User: The target is a DUF6979 family protein from Longimicrobium sp., and the starting design is an 81-residue minibinder.

Target: MINPKHAGSINEYGDVAIRAVEKIRSGAMVSPAAAWDEAAREVFPCRVHRQKKGCPRGAFLGLCDDGLVLDVPAGSYTRSIDNKAYALRAVELLRSDPNLAVQGRRALWNRVEAKAASHNSQMDVVLALHQNGLLKPR

Starting design: MSVKLLSKKDIKKLRKLYRKDEIIMMIINELEEGKFESLEDAKNAYQVLLNMIQEKTPNDPEAKKLMKKIKKAIKKLEKML

Structure prediction before any mutation:
């Protein structure tokens, strides 16, 4: 189970990712995209633009593409090249430097994408899945 | 906080062009209401609309004009952040 007590809105997209994986692992849903969309509706019931934020969705589906999410088969779930690349790079960094996870989303983002782009919740997804044991080991 | 970076005229044009798309219409409603928790939240809303319009009607001349205005709104928000 994911810790339901947290700093509130800080980890909301991490919560979406965790819920999406739980829906797939429980057998309630098969499609990672559908699972993400349903989880986003649960987390943001009244803010459609938050449900439709593309960067964290692309990061999540990109991890799923490469089979990195526990019990989620590899596939072709997203066309988002950049957000997938950010997520994959973050996984590589966390595997090689496990202490990076406790340094937080901003520290991880600075290692993934130095200076060029703003962080848009991609690391929330990666860290939430990592810290909850939902990413496959090496 | 209140963020309204599209004119009433531009909102009307967006509604006319996308009236049959429920999701786009809901986002237009959020932009017209203009109530966001932060500048970053507002920028996300404008970015989501831009992405959906680009996906749905990338070559529509009226959509292209509106996308330019949405891009300007996003750049203005980026400067304020």
């Amino acid at each position: 189970m994911i810790n339901p007590k947290h700093a509130g809105s800080i980890n909301e997209y991490g919560d979406v990712a965790i819920r999406a994986v739980e829906k797939i692992r429980s057998g309630a849903m098969v499609s990672p995209a559908a699972a993400w969309d349903e989880a986003a509706r649960e987390v943001f019931p009244c803010r459609v633009h938050r449900q439709k934020k593309g960067c964290p969705r692309g990061a999540f589906l990109g991890l799923c593409d490469d089979g990195l999410v526990l019990d989620v088969p590899a596939g072709s779930y997203t066309r988002s090249i950049d957000n997938k690349a950010y997520a994959l790079r973050a996984v590589e960094l966390l595997r090689s430097d496990p202490n990076l996870a406790v340094q937080g989303r901003r520290a991880l983002w600075n290692r993934v994408e130095a200076k060029a782009a703003s962080h848009n919740s991609q690391m929330d997804v990666v860290l939430a899945l990592h810290q909850n044991g939902l990413l496959k080991p090496r | 906080m209140s963020v309204k970076l599209l004119s009433k005229k531009d909102i009307k044009k967006l509604r006319k062009l996308y009236r049959k798309d429920e999701i786009i219409m809901m986002i237009i409603n959020e932009l017209e209401e203009g109530k966001f928790e932060s500048l970053e939240d507002a920028k996300n809303a404008y970015q989501v609309l831009l992405n959906m319009i680009q996906e749905k009607t990338p070559n529509d001349p009226e959509a292209k004009k509106l996308m330019k205005k949405i891009k300007k709104a996003i750049k203005k928000l980026e400067k304020m952040l």

How does the binder sit?

Reply: Its second and third helices and the loop between them meet a positively charged stretch of the target, from R47 to K53. Binder E30 and D41 hydrogen-bond to target H49, while binder E37 and D41 form salt bridges with target R50. All structures and binding changes here are computed, not measured in a lab.

User: The first step is E30Q+F36P. Binder E30 hydrogen-bonds to target H49 and the backbone of target V48 and H49; F36 rests against H49. What affinity change is expected?

Reply: A large decrease, with no reliable pose. Glutamine may disrupt those hydrogen bonds, or proline may distort the loop.

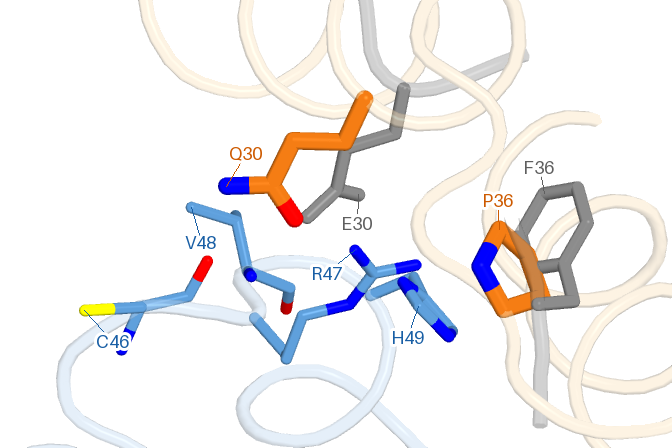
E30Q+F36P overlaid on the earlier pose, with old side chains gray, new ones orange, and target C46 to H49 blue. These views use one predicted model apiece and draw its polar contacts as dashes; some don't hold up in repeat predictions, and the text doesn't count them.

User: Binder I23 and V48 touch target K52, F36 touches H49, and E37 pairs with R50. Does I23Y+F36D+E37W+V48W strengthen or weaken the complex?

Reply: It is predicted to weaken it greatly, leaving the placement uncertain. The new aromatics may crowd the interface, and E37's charge is gone.

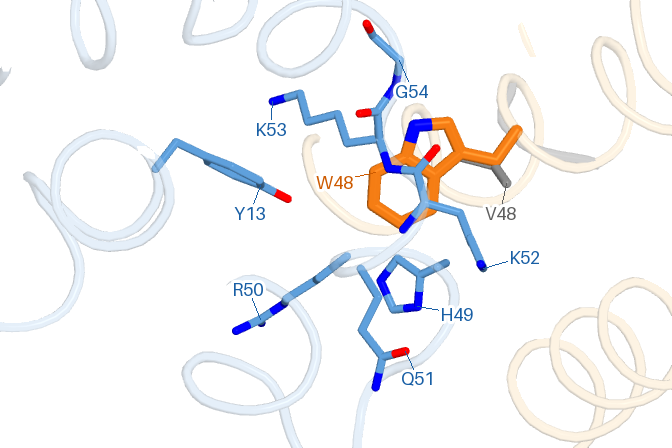
V48W overlaid on the earlier pose, near target H49 to G54.

User: Binder K35's backbone hydrogen-bonds to target R47, and D41 engages H49 and R50. Which way would K35N+D41E move binding?

Reply: Upward in the model, making this the running best. N35 keeps the backbone bond. E41 retains aspartate's partners, lies against target H49 and adds a salt bridge to R47, although binder E30 and N44 lose some contact with H49. Glutamate's longer reach plausibly helps, as may removing a lysine near a positive surface.

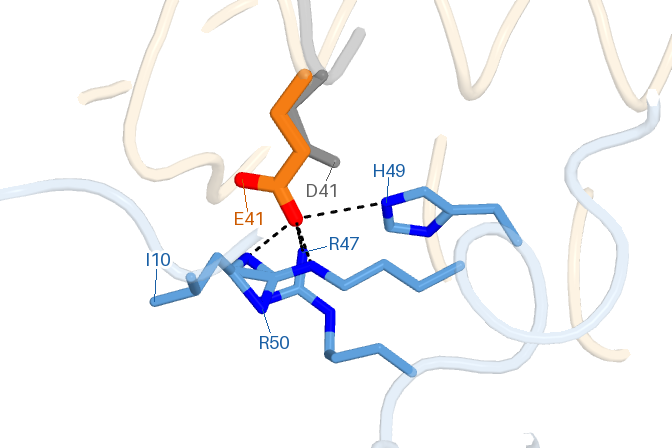
D41E with target R47, H49 and R50.

User: Next is I23Q+E40K+E41D+A45I. Binder I23 touches target K52, E40 grazes H119, E41 bridges R47 and R50, and A45 meets H49. Does binding rise?

Reply: No, predicted binding falls sharply, without a dependable pose. Added positive charge, a shorter acid and extra bulk beside target H49 are all suspects.

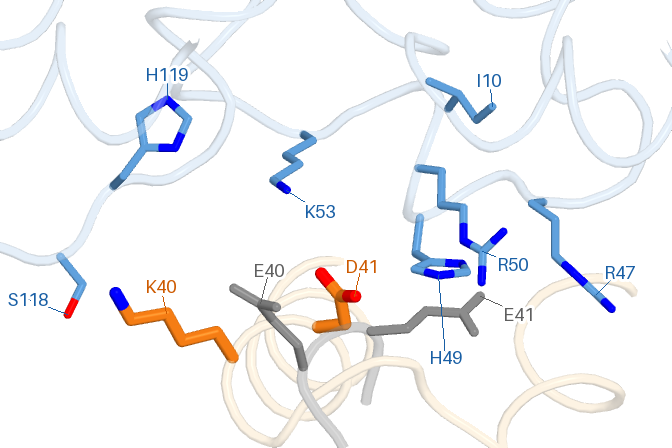
E41D+E40K near target R47, H49, R50 and H119.

User: Binder I27 leans on target V48. What change is expected from I27V?

Reply: An increase in affinity, so it joins the running best. Valine still touches target V48, while binder I23 loses contact with K52. The smaller side chain may fit more comfortably, but the contacts don't explain the gain.

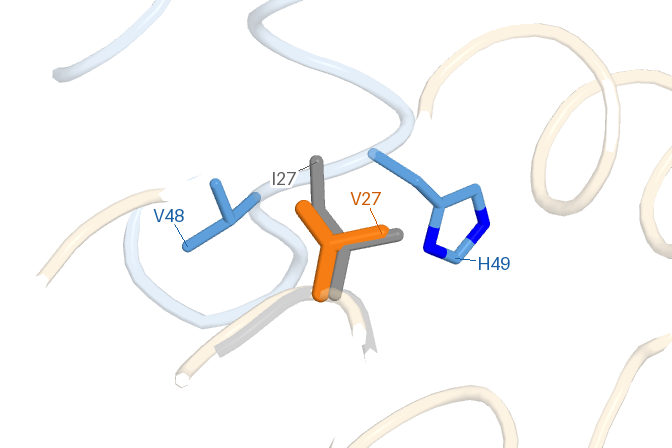
I27V beside target V48 and H49.

User: Binder E30, E41 and A45 surround target H49, and E37 and E41 pair with R50. Does E30N+E37V+E41K+A45G strengthen the complex?

Reply: It weakens it severely in the prediction, and no clear pose emerges. Stripping acids and adding lysine probably suits this basic patch poorly.

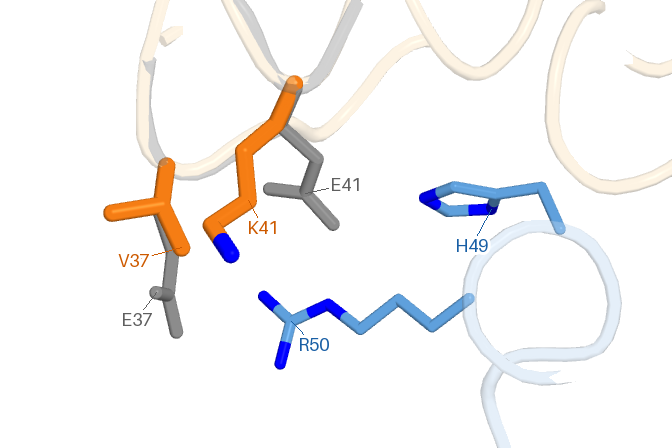
E41K+E37V overlaid on the earlier pose, with target H49 and R50.

User: Binder A45 sits against target H49. In what direction would A45L move binding?

Reply: Steeply downward, the model says, with no settled arrangement. Leucine likely takes up space the histidine needs.

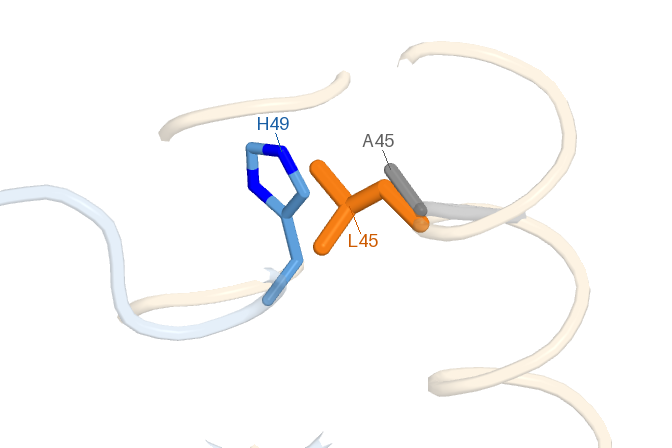
A45L overlaid on the earlier pose, beside target H49.

User: Binder E30 touches target R47 and hydrogen-bonds to V48 and H49. Does binding rise after E30A?

Reply: No, computed binding plunges, and the pose becomes unreliable. Alanine cannot make those hydrogen bonds, which suggests that E30 anchors the interface.

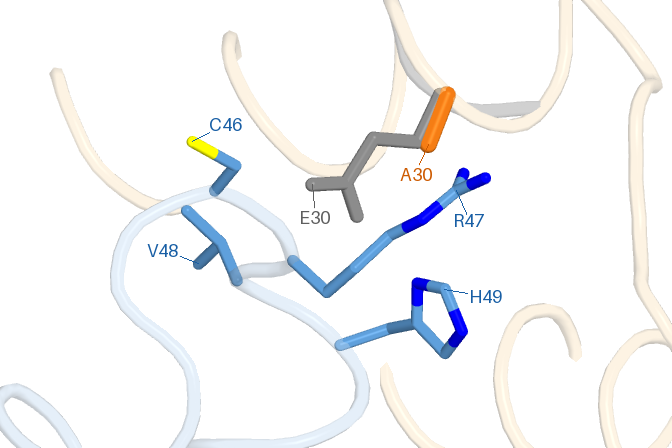
E30A overlaid on the earlier pose, with target C46 to H49.

User: Binder M26 touches target V48, N35's backbone bonds to R47, A45 meets H49, and binder V48 contacts H49 and K52. What is expected from M26H+N35D+A45G+V48G?

Reply: A large drop in affinity, with no trustworthy pose. The glycines may remove packing and loosen the third helix, though no mutation is isolated.

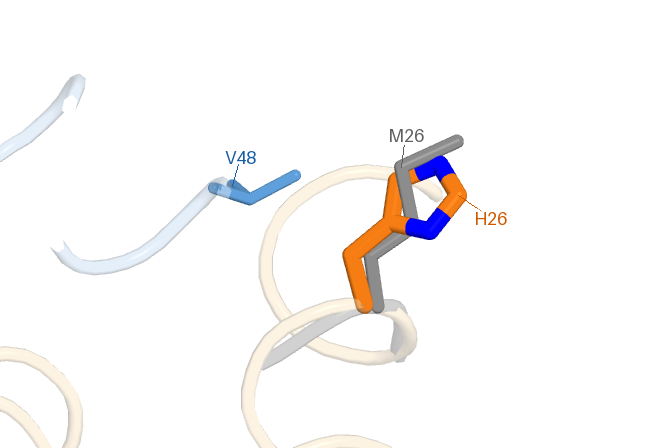
M26H overlaid on the earlier pose, next to target V48.

User: Binder M26 touches target V48, while N44 touches K53 and hydrogen-bonds to N120. Binder E22 and K65 make no lasting contact. Does E22P+M26A+N44D+K65R strengthen or weaken the complex?

Reply: It strengthens the modelled complex, and all four carry into the running best. D44 keeps asparagine's contacts and adds a salt bridge to target K53. A26 still touches target V48, binder V27 now reaches H49, and P22 and R65 stay off the interface. The new charge pair is a plausible cause, but the credit belongs to the set.

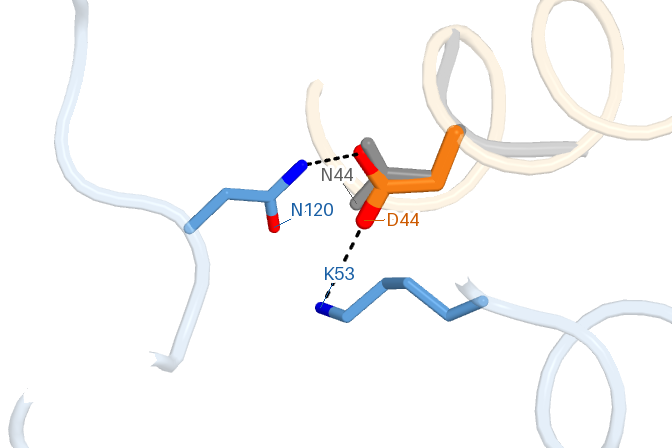
N44D with target K53 and N120.

User: Binder A45 still faces target H49. Where would A45H move binding?

Reply: Far downward, by prediction, with the placement unresolved. As with leucine, the likely problem is lack of room.

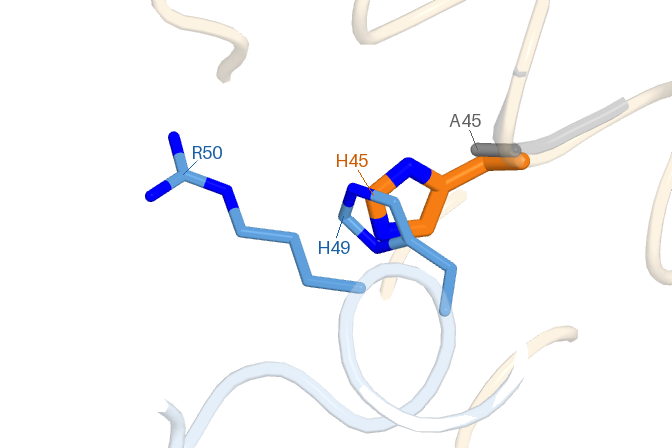
A45H overlaid on the earlier pose, near target H49 and R50.

User: Binder E30 holds target V48 and H49, and E37 pairs with R50. Does binding rise with E30R+E37Q?

Reply: No, it is predicted to fall heavily, and no convincing pose remains. Both acids are lost, and the new arginine may be repelled by target R47.

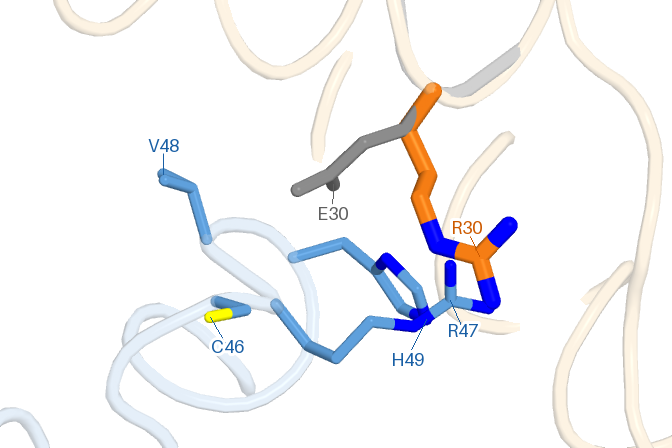
E30R overlaid on the earlier pose, with target C46 to H49.

User: Binder E30, F36, E41 and V48 all contact target H49. What affinity change is expected for E30Y+F36L+E41I+V48M?

Reply: A large decrease, with no credible docking. Removing both acids that hydrogen-bond to the histidine could account for it.

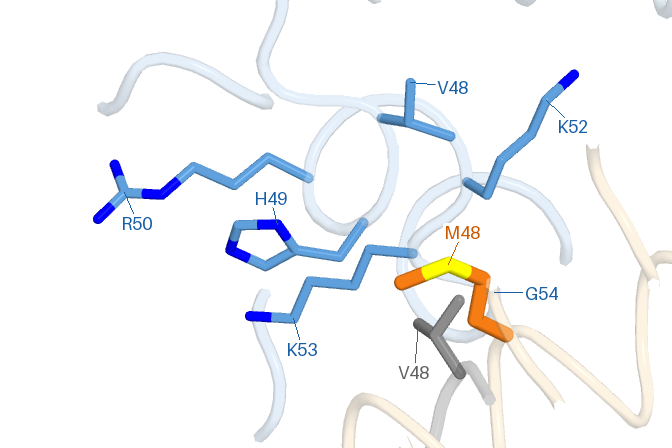
V48M near target H49, K52 and K53.

User: Binder E33 has no stable target contact, and D44 engages target K53 and N120. Does E33A+D44E strengthen or weaken the complex?

Reply: It weakens the predicted complex considerably. E44 keeps the salt bridge to target K53 but loses the packing against it and the hydrogen bond to N120, while A33 stays out of contact. Glutamate may be too long here, though E33A could contribute.

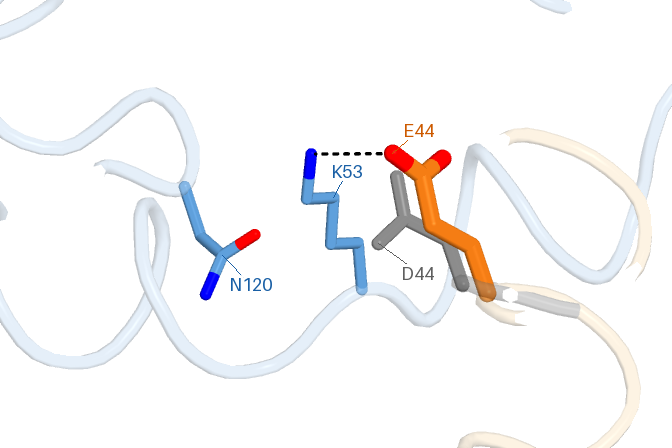
D44E with target K53 and N120.

User: Then E33R+F36E, with binder E33 off the interface and F36 against target H49. Which way, if any, does binding move?

Reply: It stays about level in the model, so the running best stands. R33 finds no steady partner, and E36 only brushes target R47 and H49. Binder E37 gains a salt bridge to R47 while N35 loses its backbone bond there, so gains and losses may cancel.

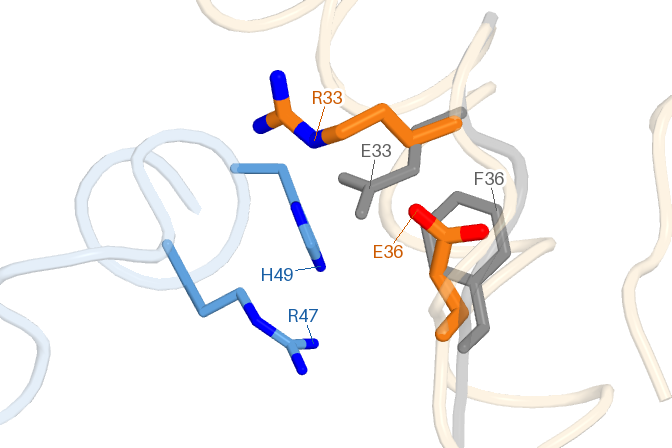
F36E+E33R near target R47 and H49.

User: Binder F36 touches target H49, and E41 engages R47, H49 and R50. Does binding rise after F36D+E41Y?

Reply: No, predicted binding falls substantially. D36 hydrogen-bonds to target H49 and pairs with R50, but Y41 merely rests on R50, and binder N35 loses its bond to R47. The new acid apparently cannot make up for losing E41.

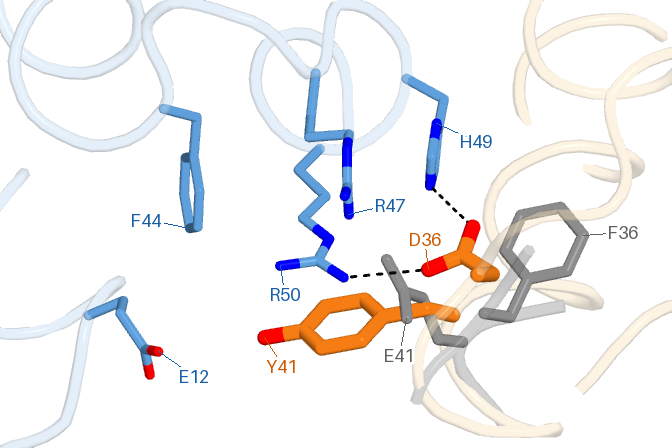
E41Y+F36D with target R47, H49 and R50.

User: Which design is best overall, and what does this target want?

Reply: The best carries E22P+M26A+I27V+K35N+D41E+N44D+K65R. It has a confidently modelled interface and is predicted to bind far better than the start.

Final design: MSVKLLSKKDIKKLRKLYRKDPIIMAVINELEEGNFESLEEAKDAYQVLLNMIQEKTPNDPEAKRLMKKIKKAIKKLEKML

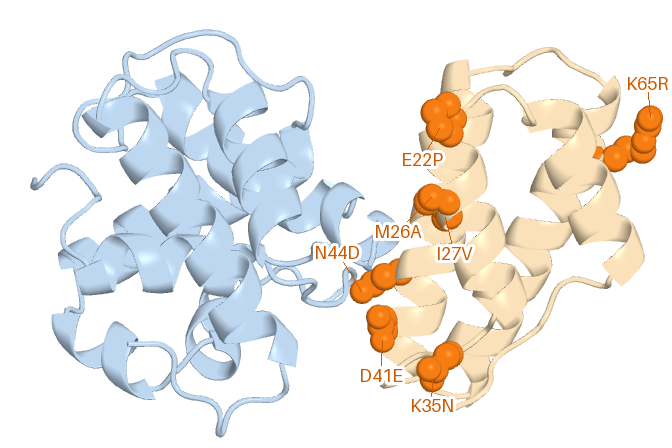
The final complex, with the target pale blue, the binder pale orange, and side chains that differ from the start as orange spheres.

The predictions favor well-placed acids around target H49 and its basic neighbors. On the binder, that means E30 for the hydrogen bonds to target V48 and H49, E41 to span R47, H49 and R50, E37 facing R50, and the shorter D44 for K53 and N120. The evidence is most direct for E30, since the others changed only in combination.

They also favor compact nonpolar packing: binder A26 and V27 against target V48, A45 against H49, and binder V48 against H49 and K52. Binder F36 appears replaceable, at least by glutamate alongside E33R. Avoid bulk at binder position 45, and neutral or positive replacements for the acids at 30 and 41.